# Changing a minibinder against a PRC-barrel protein

The surface this binder covers is made largely of loops, with short stretches of strand alongside. It belongs to a PRC-barrel domain-containing protein from an Acidimicrobiia bacterium, and the binder is a 65-residue miniprotein.

Target sequence: MNVSELLGKPVLDLSTATTVGRIDDVVLDVPGRRLHGLRVGKSTGAGEWLAWDDIKAVGSDAVTIDAVDRVGAIPAELPGCWLRGDKALGGRVLSDGGRELGSLTDIDLDAESGALQSVVLGDRRLEADSLQGIGTYATVVRDPADR

Starting binder: GIELKIEKFILLKGGRVKVWLQINGESKEVIVTLVQFVNLKDFEDGYFSPEAIIRDLEKNEVKIR

Here is the predicted structure of the unmutated complex.
């Protein structure tokens, strides 16, 4: 799966068979190279945060959870950076030396583990371990020429 | 809490950024990595606490306090 497929996907509460919100942001644990959690927009729960470990399954049509009480408060401290879907995707990618490399097309994720697999920039795929930061100013990767 | 504001910044060669910060009304010039700057910029958009930003900068030998 990839981040662009997650954005806008409904969150389904299995205990009530109802939609309890839609994914409007993704938080990546960059040092840990995994999906950390999701922000649930228009949430009917107590908050907007859905941790990866609280997801039952990521399906083609919905992200499923056992109950809406899994959607809670956004943690006070996060281990990685936010992926701002409409602001980071399509934004510039810089090397850690400041060289512009292109535009962030997507980020590939393993659907079962949530592990980061690739950073997609235009016609290139970089390994997930090249990713150093994501933000509204830029996505920063290790300079491929310095490998 | 800590009040933190970016007054201005200049990109430098080699992936460094010179930043003029205001911290509790006191101005300070720091040079940070591009990754540190990206995280700092998102503080202005409300994604990080000032305390977390200061802690990250100090951990990487950028003296703020």
């Amino acid at each position: 799966m990839n981040v662009s497929e997650l954005l806008g996907k409904p969150v389904l509460d299995l205990s009530t068979a109802t939609t309890v919100g839609r994914i409007d942001d993704v938080v990546l644990d960059v040092p840990g190279r995994r999906l950390h959690g999701l922000r649930v927009g228009k949430s009917t729960g107590a908050g907007e945060w859905l941790a990866w470990d609280d997801i039952k399954a990521v399906g083609s049509d919905a992200v499923t959870i056992d109950a809406v009480d899994r959607v809670g408060a956004i943690p006070a401290e996060l281990p990685g950076c936010w992926l701002r879907g409409d602001k980071a995707l399509g934004g510039r990618v810089l090397s850690d030396g400041g060289r512009e490399l292109g535009s962030l097309t997507d980020i590939d994720l393993d659907a079962e583990s949530g592990a980061l697999q690739s950073v997609v920039l235009g016609d290139r795929r970089l390994e997930a371990d090249s990713l150093q930061g994501i933000g509204t100013y830029a996505t920063v990767v290790r300079d491929p020429a310095d490998r | 809490g800590i009040e933190l504001k970016i007054e201005k910044f200049i990109l430098l060669k080699g992936g460094r950024v010179k930043v003029w910060l205001q911290i509790n009304g006191e101005s300070k010039e720091v040079i940070v990595t591009l990754v540190q700057f990206v995280n700092l910029k998102d503080f202005e958009d409300g994604y990080f606490s000032p305390e977390a930003i200061i802690r990250d900068l100090e951990k990487n030998e950028v003296k703020i306090r």

At the start, the binder's helix lies across target Leu94 and the stretch from Gln132 to Val140, with binder Phe9, Phe37 and Lys41 gathered around target Tyr137. One binder loop meets target Gly97, and another reaches target Trp82 and Arg84. Every structure and binding outcome here is a computer prediction, and none has been measured. Each round makes its changes on the baseline, the best design so far.

Round 1. With Phe9→Leu, Phe37→Val and Phe48→Tyr, the interface is predicted to bind far worse. The variant has no reliable placement on the target. In the baseline, binder Phe9 and Phe37 both rest against target Tyr137, while Phe48 only grazes target Gly80. Shrinking both rings at once may leave Tyr137 poorly covered.

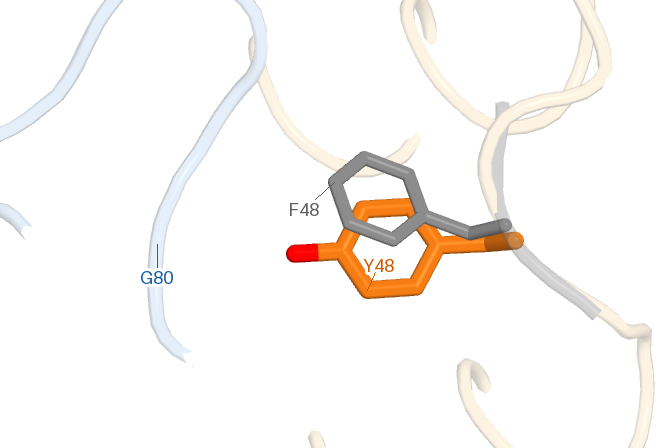
Phe48→Tyr near target Gly80, overlaid on the baseline pose, with the old side chain gray, the new one orange and target residues blue. Throughout, dashed lines are the polar contacts of just the one model drawn; only those that persist from model to model count as bonds in the text.

Round 2. The variant carrying Leu11→Val, Gly14→Ser and Gly15→Phe is computed to be much looser than the baseline. Its position is uncertain. Binder Leu11 and Gly14 touch the target only lightly in the baseline, but Gly15 forms a backbone hydrogen bond with target Gly97. Glycine permits close approach and unusual backbone angles, either of which a side chain could spoil.

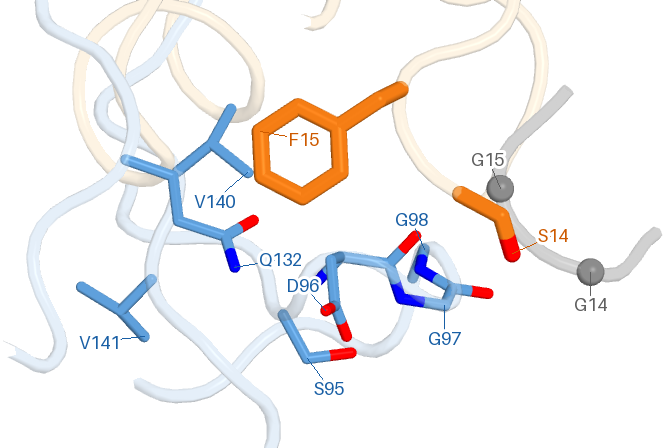
Gly15→Phe and Gly14→Ser near target Asp96, Gly97 and Gly98, overlaid on the baseline pose.

Round 3. With Gly14→Lys, Asp42→Asn and Ala52→Ile in place, the binder is predicted to outbind the baseline. Binder Asp42 lay against target Gly135 and hydrogen-bonded to Thr136; Asn42 bonds to the backbone of both Ile134 and Thr136. An amide can donate as well as accept hydrogen bonds, which may suit this exposed backbone. Binder Lys14 still just brushes the target, and Ile52 has no lasting contact. Binder Tyr47 trades its packing against target Arg84 for Gly80, Cys81 and a hydrogen bond to Asp86, while binder Arg55 loses its salt bridge to target Glu77. The credit cannot be divided, and all three changes enter the baseline.

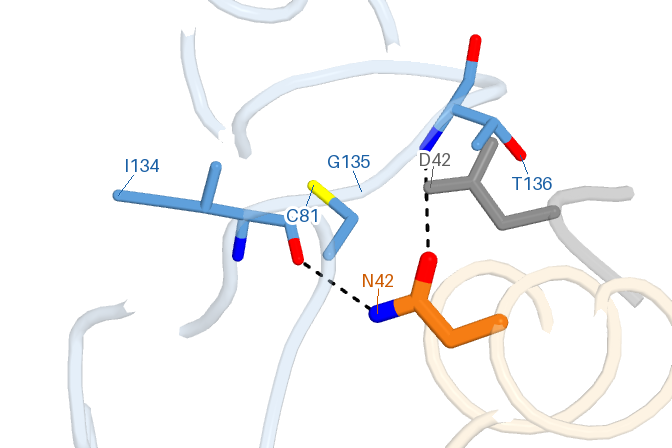
Asp42→Asn beside target Ile134, Gly135 and Thr136.

Round 4. For the Phe9→Leu, Lys41→Tyr and Val62→Lys variant, modelled binding is far worse. Binder Leu9 keeps the contact with target Tyr137, but Tyr41 leans on Thr136 instead of Tyr137, and position 62 stays clear of the target. Binder Leu34 and Val38 gain contacts, while Asp45 loses its hydrogen bond to Thr136. A rigid ring may fit here less well than lysine's flexible chain.

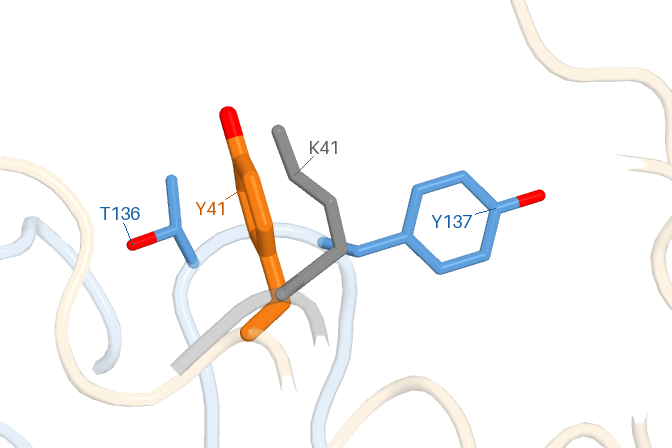
Lys41→Tyr beside target Thr136 and Tyr137.

Round 5. Ile2→Ser, Phe9→Leu and Phe37→Leu give a binder expected to be much looser than the baseline. Both leucines still touch target Tyr137, and position 2 is away from the interface. Yet the binder shifts, parting its Lys41 from Tyr137 and its Asn42 from the target's Ile134 backbone. As in round 1, losing both rings may weaken the seating around Tyr137.

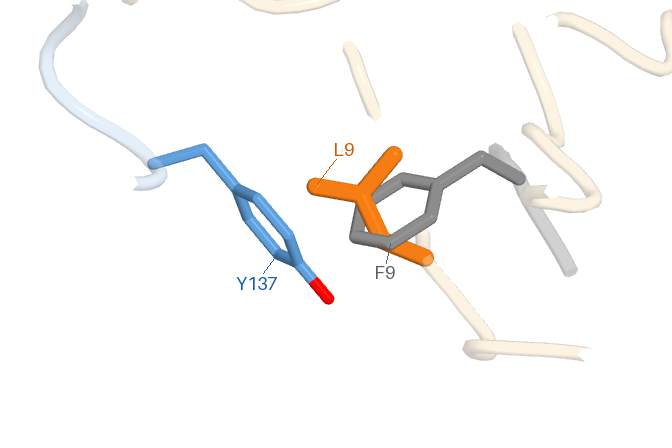
Phe9→Leu beside target Tyr137.

Round 6. Given Gly15→Phe, Tyr47→Trp and Ser49→Gln, the binder is predicted to fall far short of the baseline. No dependable arrangement emerges. Binder Ser49 only skims target Glu77 in the baseline, whereas Tyr47 nestles among Leu78, Gly80, Cys81, Trp82 and Asp86. Tryptophan is larger and lacks the hydroxyl, though the change at Gly15 could also be responsible.

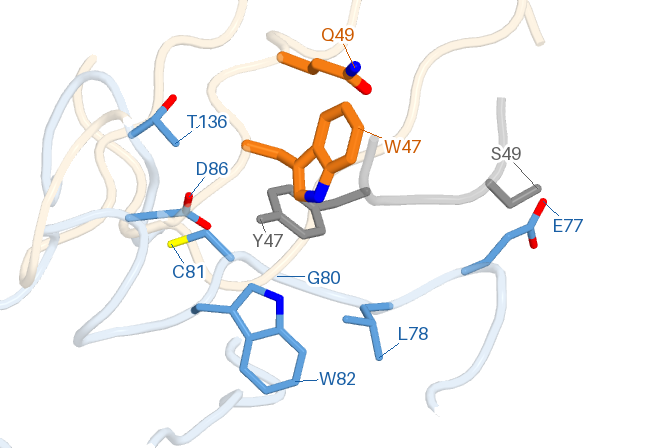
Tyr47→Trp and Ser49→Gln near target Glu77, Trp82 and Asp86, overlaid on the baseline pose.

Round 7. With Gly15→Ala, Leu34→Ile and Asp45→Phe, the interface is computed to bind far worse. The model cannot place this binder with confidence. Phenylalanine cannot replace the hydrogen bond from binder Asp45 to target Thr136, and isoleucine's earlier branch may alter how position 34 meets target Leu94 and Val140. The glycine facing target Gly97 is also gone.

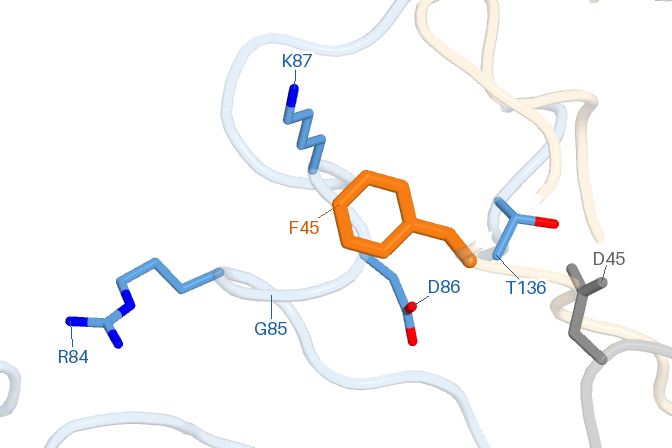
Asp45→Phe near target Asp86 and Thr136, overlaid on the baseline pose.

Round 8. The Leu34→Phe, Asp45→Glu and Tyr47→His variant is predicted to be looser than the baseline. The binder shifts, and its Phe34 keeps target Leu94 but exchanges Val140 for Asp96 and Gly98. Binder Glu45 rests against Thr136 and Tyr137 without the old hydrogen bond. Binder His47 still bonds to Asp86 but loses the surrounding packing. New contacts along the helix apparently fail to offset these losses, along with those at binder Phe9, Gly15 and Asn42.

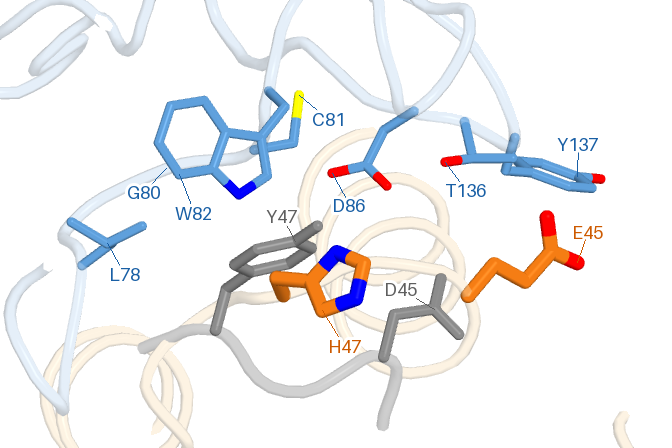
Tyr47→His and Asp45→Glu with target Trp82, Asp86, Thr136 and Tyr137.

Round 9. With Phe9→His, Lys14→Asp and Gly15→Ala in place, the binder is modelled to underperform the baseline badly. Binder His9 still meets target Tyr137, though with a more polar ring. Binder Asp14 no longer touches the target, perhaps repelled by Asp96. Binder Ala15 touches target Gly97 without the backbone hydrogen bond, suggesting that even a methyl group may be too much.

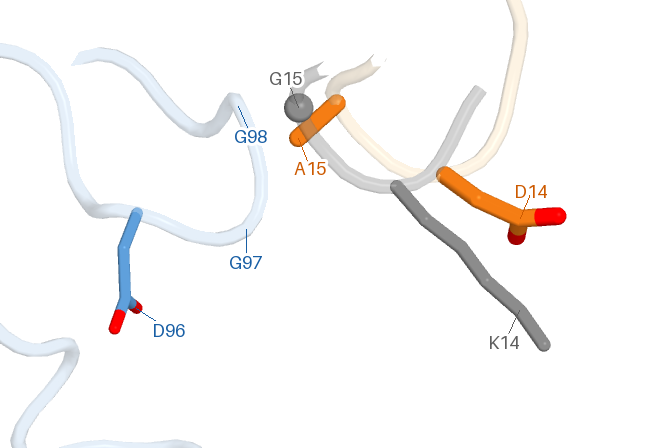
Gly15→Ala and Lys14→Asp near target Asp96, Gly97 and Gly98.

Round 10. For Phe9→Trp, Leu11→Phe and Tyr47→Met, predicted binding is far worse. The complex has no well-defined arrangement. Larger rings at binder positions 9 and 11 may crowd target Tyr137, and methionine offers neither the flat face of Tyr47 nor a hydroxyl for target Asp86.

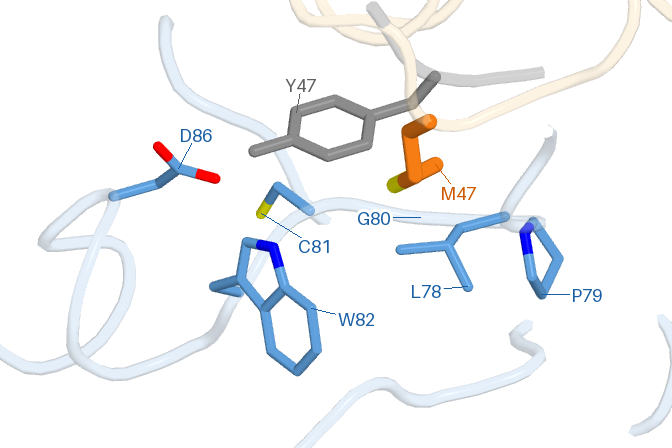
Tyr47→Met near target Leu78, Trp82 and Asp86, overlaid on the baseline pose.

Round 11. Ser27→Pro, Phe37→Asn and Ile64→Ser yield a binder computed to be much looser than the baseline. Its placement is unresolved. Asparagine is a small, polar substitute for the ring against target Tyr137. Binder positions 27 and 64 make no sustained target contact in the baseline, but both lie in strands, where proline or the loss of a hydrophobic side chain could disturb the fold.

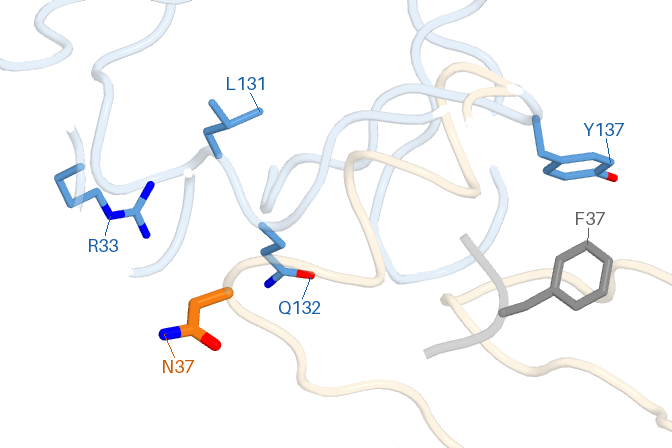
Phe37→Asn near target Gln132 and Tyr137, overlaid on the baseline pose.

Round 12. Carrying Phe9→Leu, Phe48→Gln and Ile54→Val, the binder is expected to outbind the baseline. Binder Phe48 lay against target Pro79 and made a backbone hydrogen bond with Leu78. Gln48 keeps that bond, settles against Glu77 and Leu78, and adds a hydrogen bond to Glu77, plausibly because its amide suits this polar edge. Binder Leu9 maintains contact with target Tyr137, and Val54 stays off the interface. Leu9 also appeared in rounds 1, 4 and 5, so it is workable here but not shown to help. All three changes are carried forward.

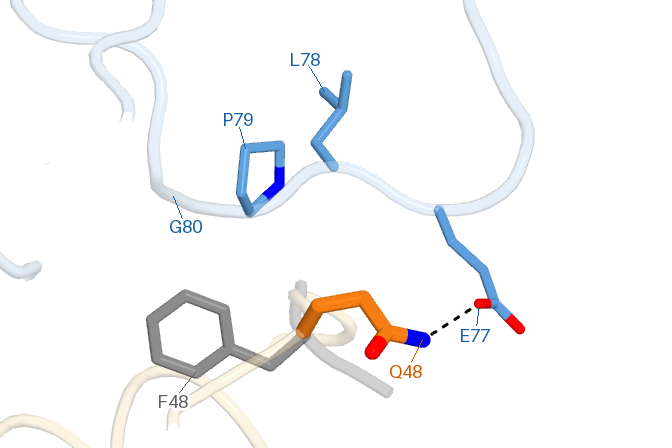
Phe48→Gln beside target Glu77, Leu78 and Pro79.

Round 13. With Leu34→Gln, Val35→Ala and Lys41→Arg, the interface is predicted to bind far worse. No trustworthy pose results. In the baseline, binder Leu34 and Val35 cover target Leu94, Gln132 and Val140. Making one polar and the other smaller probably strips this mostly hydrophobic patch of its cover, though arginine near target Tyr137 may contribute.

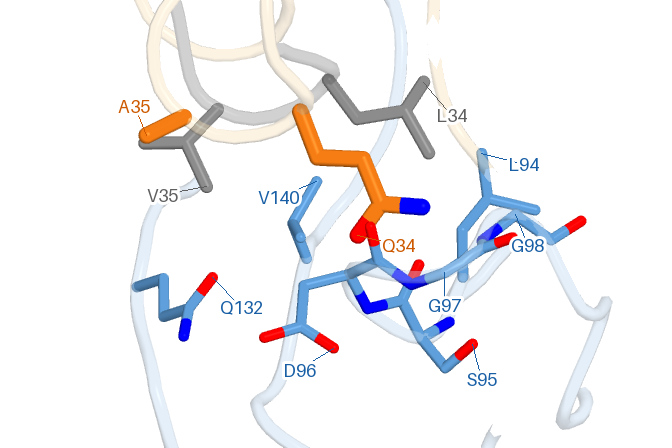
Leu34→Gln and Val35→Ala near target Leu94, Gln132 and Val140, overlaid on the baseline pose.

Round 14. The Lys14→Tyr, Lys41→Ser and Gln48→Phe variant is modelled as much looser than the baseline. Binder Tyr14 remains marginal, and the short Ser41 scarcely reaches target Tyr137. Binder Phe48 turns to target Cys81 and Trp82, giving up the hydrogen bonds to Glu77 and Leu78. Binder Asp45 also loses its bond to Thr136, so the damage seems spread across the interface.

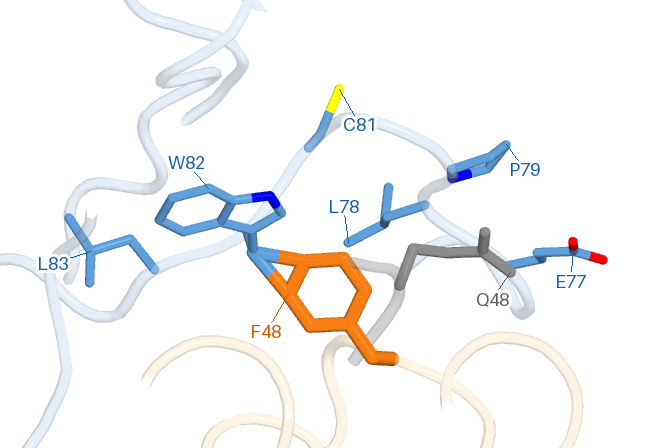
Gln48→Phe with target Glu77, Leu78, Cys81 and Trp82.

Round 15. With Val35→Leu, Phe37→Gln and Asn42→Arg in place, the binder is predicted to trail the baseline by a wide margin. Where it sits is unclear. Leucine adds bulk against target Gln132 and Val140, glutamine removes the ring beside Tyr137, and arginine may be too long to reproduce the bonds from binder Asn42 to the target backbone.

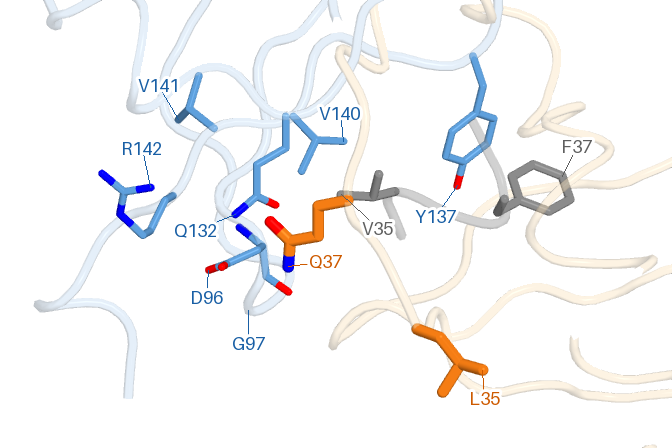
Val35→Leu and Phe37→Gln near target Gln132, Tyr137 and Val140, overlaid on the baseline pose.

Round 16. For Leu9→Ile, Asp45→Val and Gln48→Arg, computed binding is far worse. Binder Ile9 stays against target Tyr137, but Val45 and Arg48 make no lasting target contact. Valine's side chain cannot hydrogen-bond to Thr136, and arginine does not pair with Glu77 despite its opposite charge. The binder shifts, and its Lys41 and Tyr47 lose packing while Leu34 and Val38 gain some.

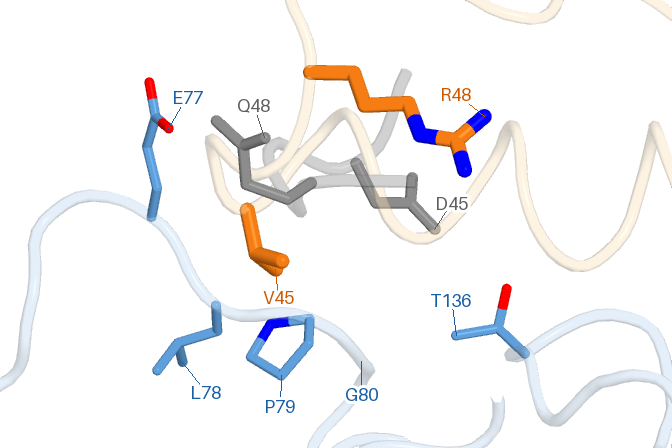
Gln48→Arg and Asp45→Val near target Glu77, Leu78 and Thr136.

Round 17. Gly15→Gln, Val35→Met and Phe37→Lys produce a binder expected to be much looser than the baseline. The model finds no convincing placement. The variant adds bulk facing target Gly97 and Val140 and puts a charge where a ring met Tyr137; any of these could explain the result.

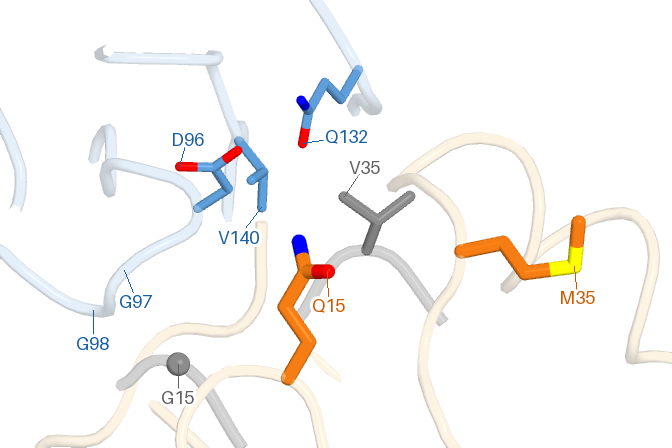
Val35→Met and Gly15→Gln near target Gly97, Gln132 and Val140, overlaid on the baseline pose.

Round 18. Given Val35→Leu, Phe37→Lys and Gln48→Glu, the binder is predicted to perform far below the baseline. Its pose is again uncertain. Glutamate has glutamine's shape, but its charge could repel target Glu77. Binder positions 35 and 37 also lose their fitted hydrophobic residues, so repulsion is only one candidate.

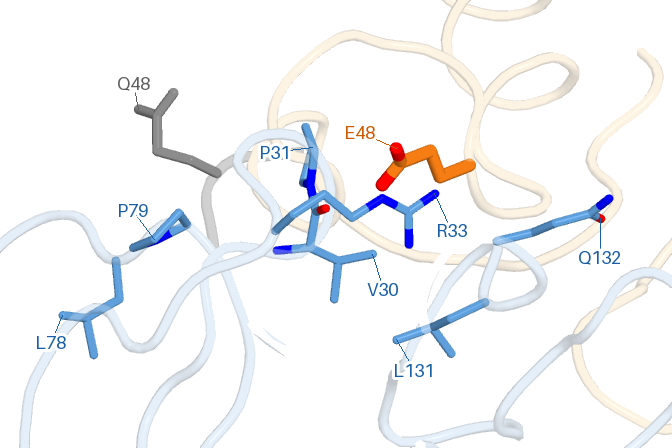
Gln48→Glu with target Pro31, Arg33, Leu78 and Pro79, overlaid on the baseline pose.

Round 19. With Leu9→Ala, Leu11→Ile and Lys41→Arg, the modelled interface binds far worse. Binder Ala9 no longer holds contact with target Tyr137, whereas Ile11 still grazes that ring and Arg41 still lies against it. The gap at position 9 is the most visible explanation, although that change is not tested alone.

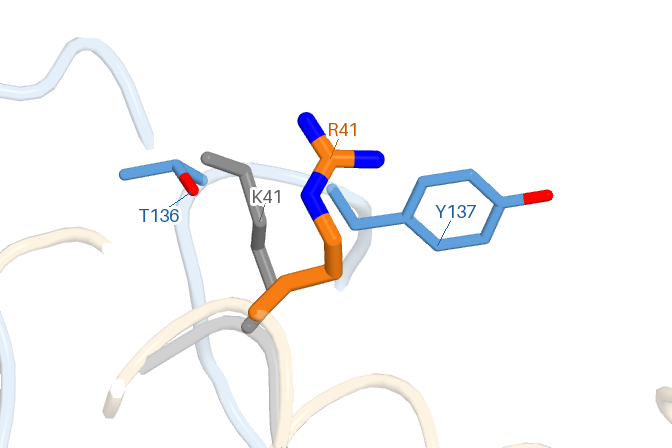
Lys41→Arg beside target Thr136 and Tyr137.

The best design overall comes from round 12 and carries Phe9→Leu, Gly14→Lys, Asp42→Asn, Phe48→Gln, Ala52→Ile and Ile54→Val. It is predicted to bind far better than the starting binder, with a confidently modelled interface.

Final binder: GIELKIEKLILLKKGRVKVWLQINGESKEVIVTLVQFVNLKNFEDGYQSPEIIVRDLEKNEVKIR

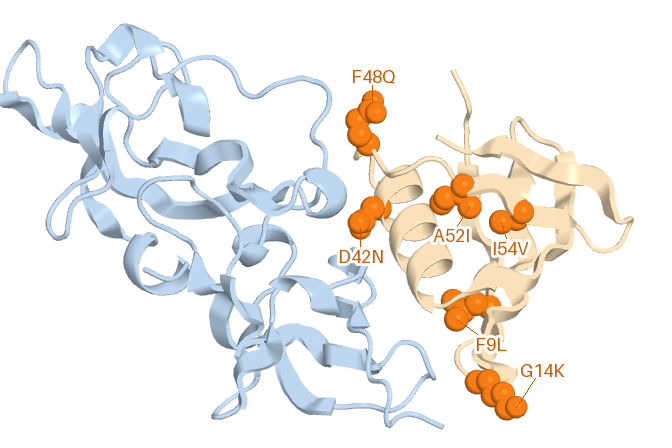
The whole final complex, with the target pale blue, the binder pale orange and side chains that differ from the start as orange spheres.

Because the changes always come in groups, the target's preferences at single positions are inferences. The predictions favor enclosing target Tyr137 with a sizeable hydrophobic residue at binder position 9 (leucine or phenylalanine), phenylalanine at 37 and lysine's long chain at 41. Binder Leu34, Val35 and Val38 supply compact hydrophobic cover for target Leu94, Val140 and Ile134, and glycine at 15 lets the backbone meet target Gly97.

On the polar side, the predictions favor binder Asn42 against the backbone of target Ile134 and Thr136, Asp45 bonded to Thr136, and a neutral glutamine at 48 facing Glu77 and Leu78. At binder position 47 they favor tyrosine, which both packs into the target loop around Trp82 and hydrogen-bonds to Asp86. They argue against any side chain at 15, loss of the ring at 37, resizing 34 or 35, a very small residue at 9, and a charge at 48.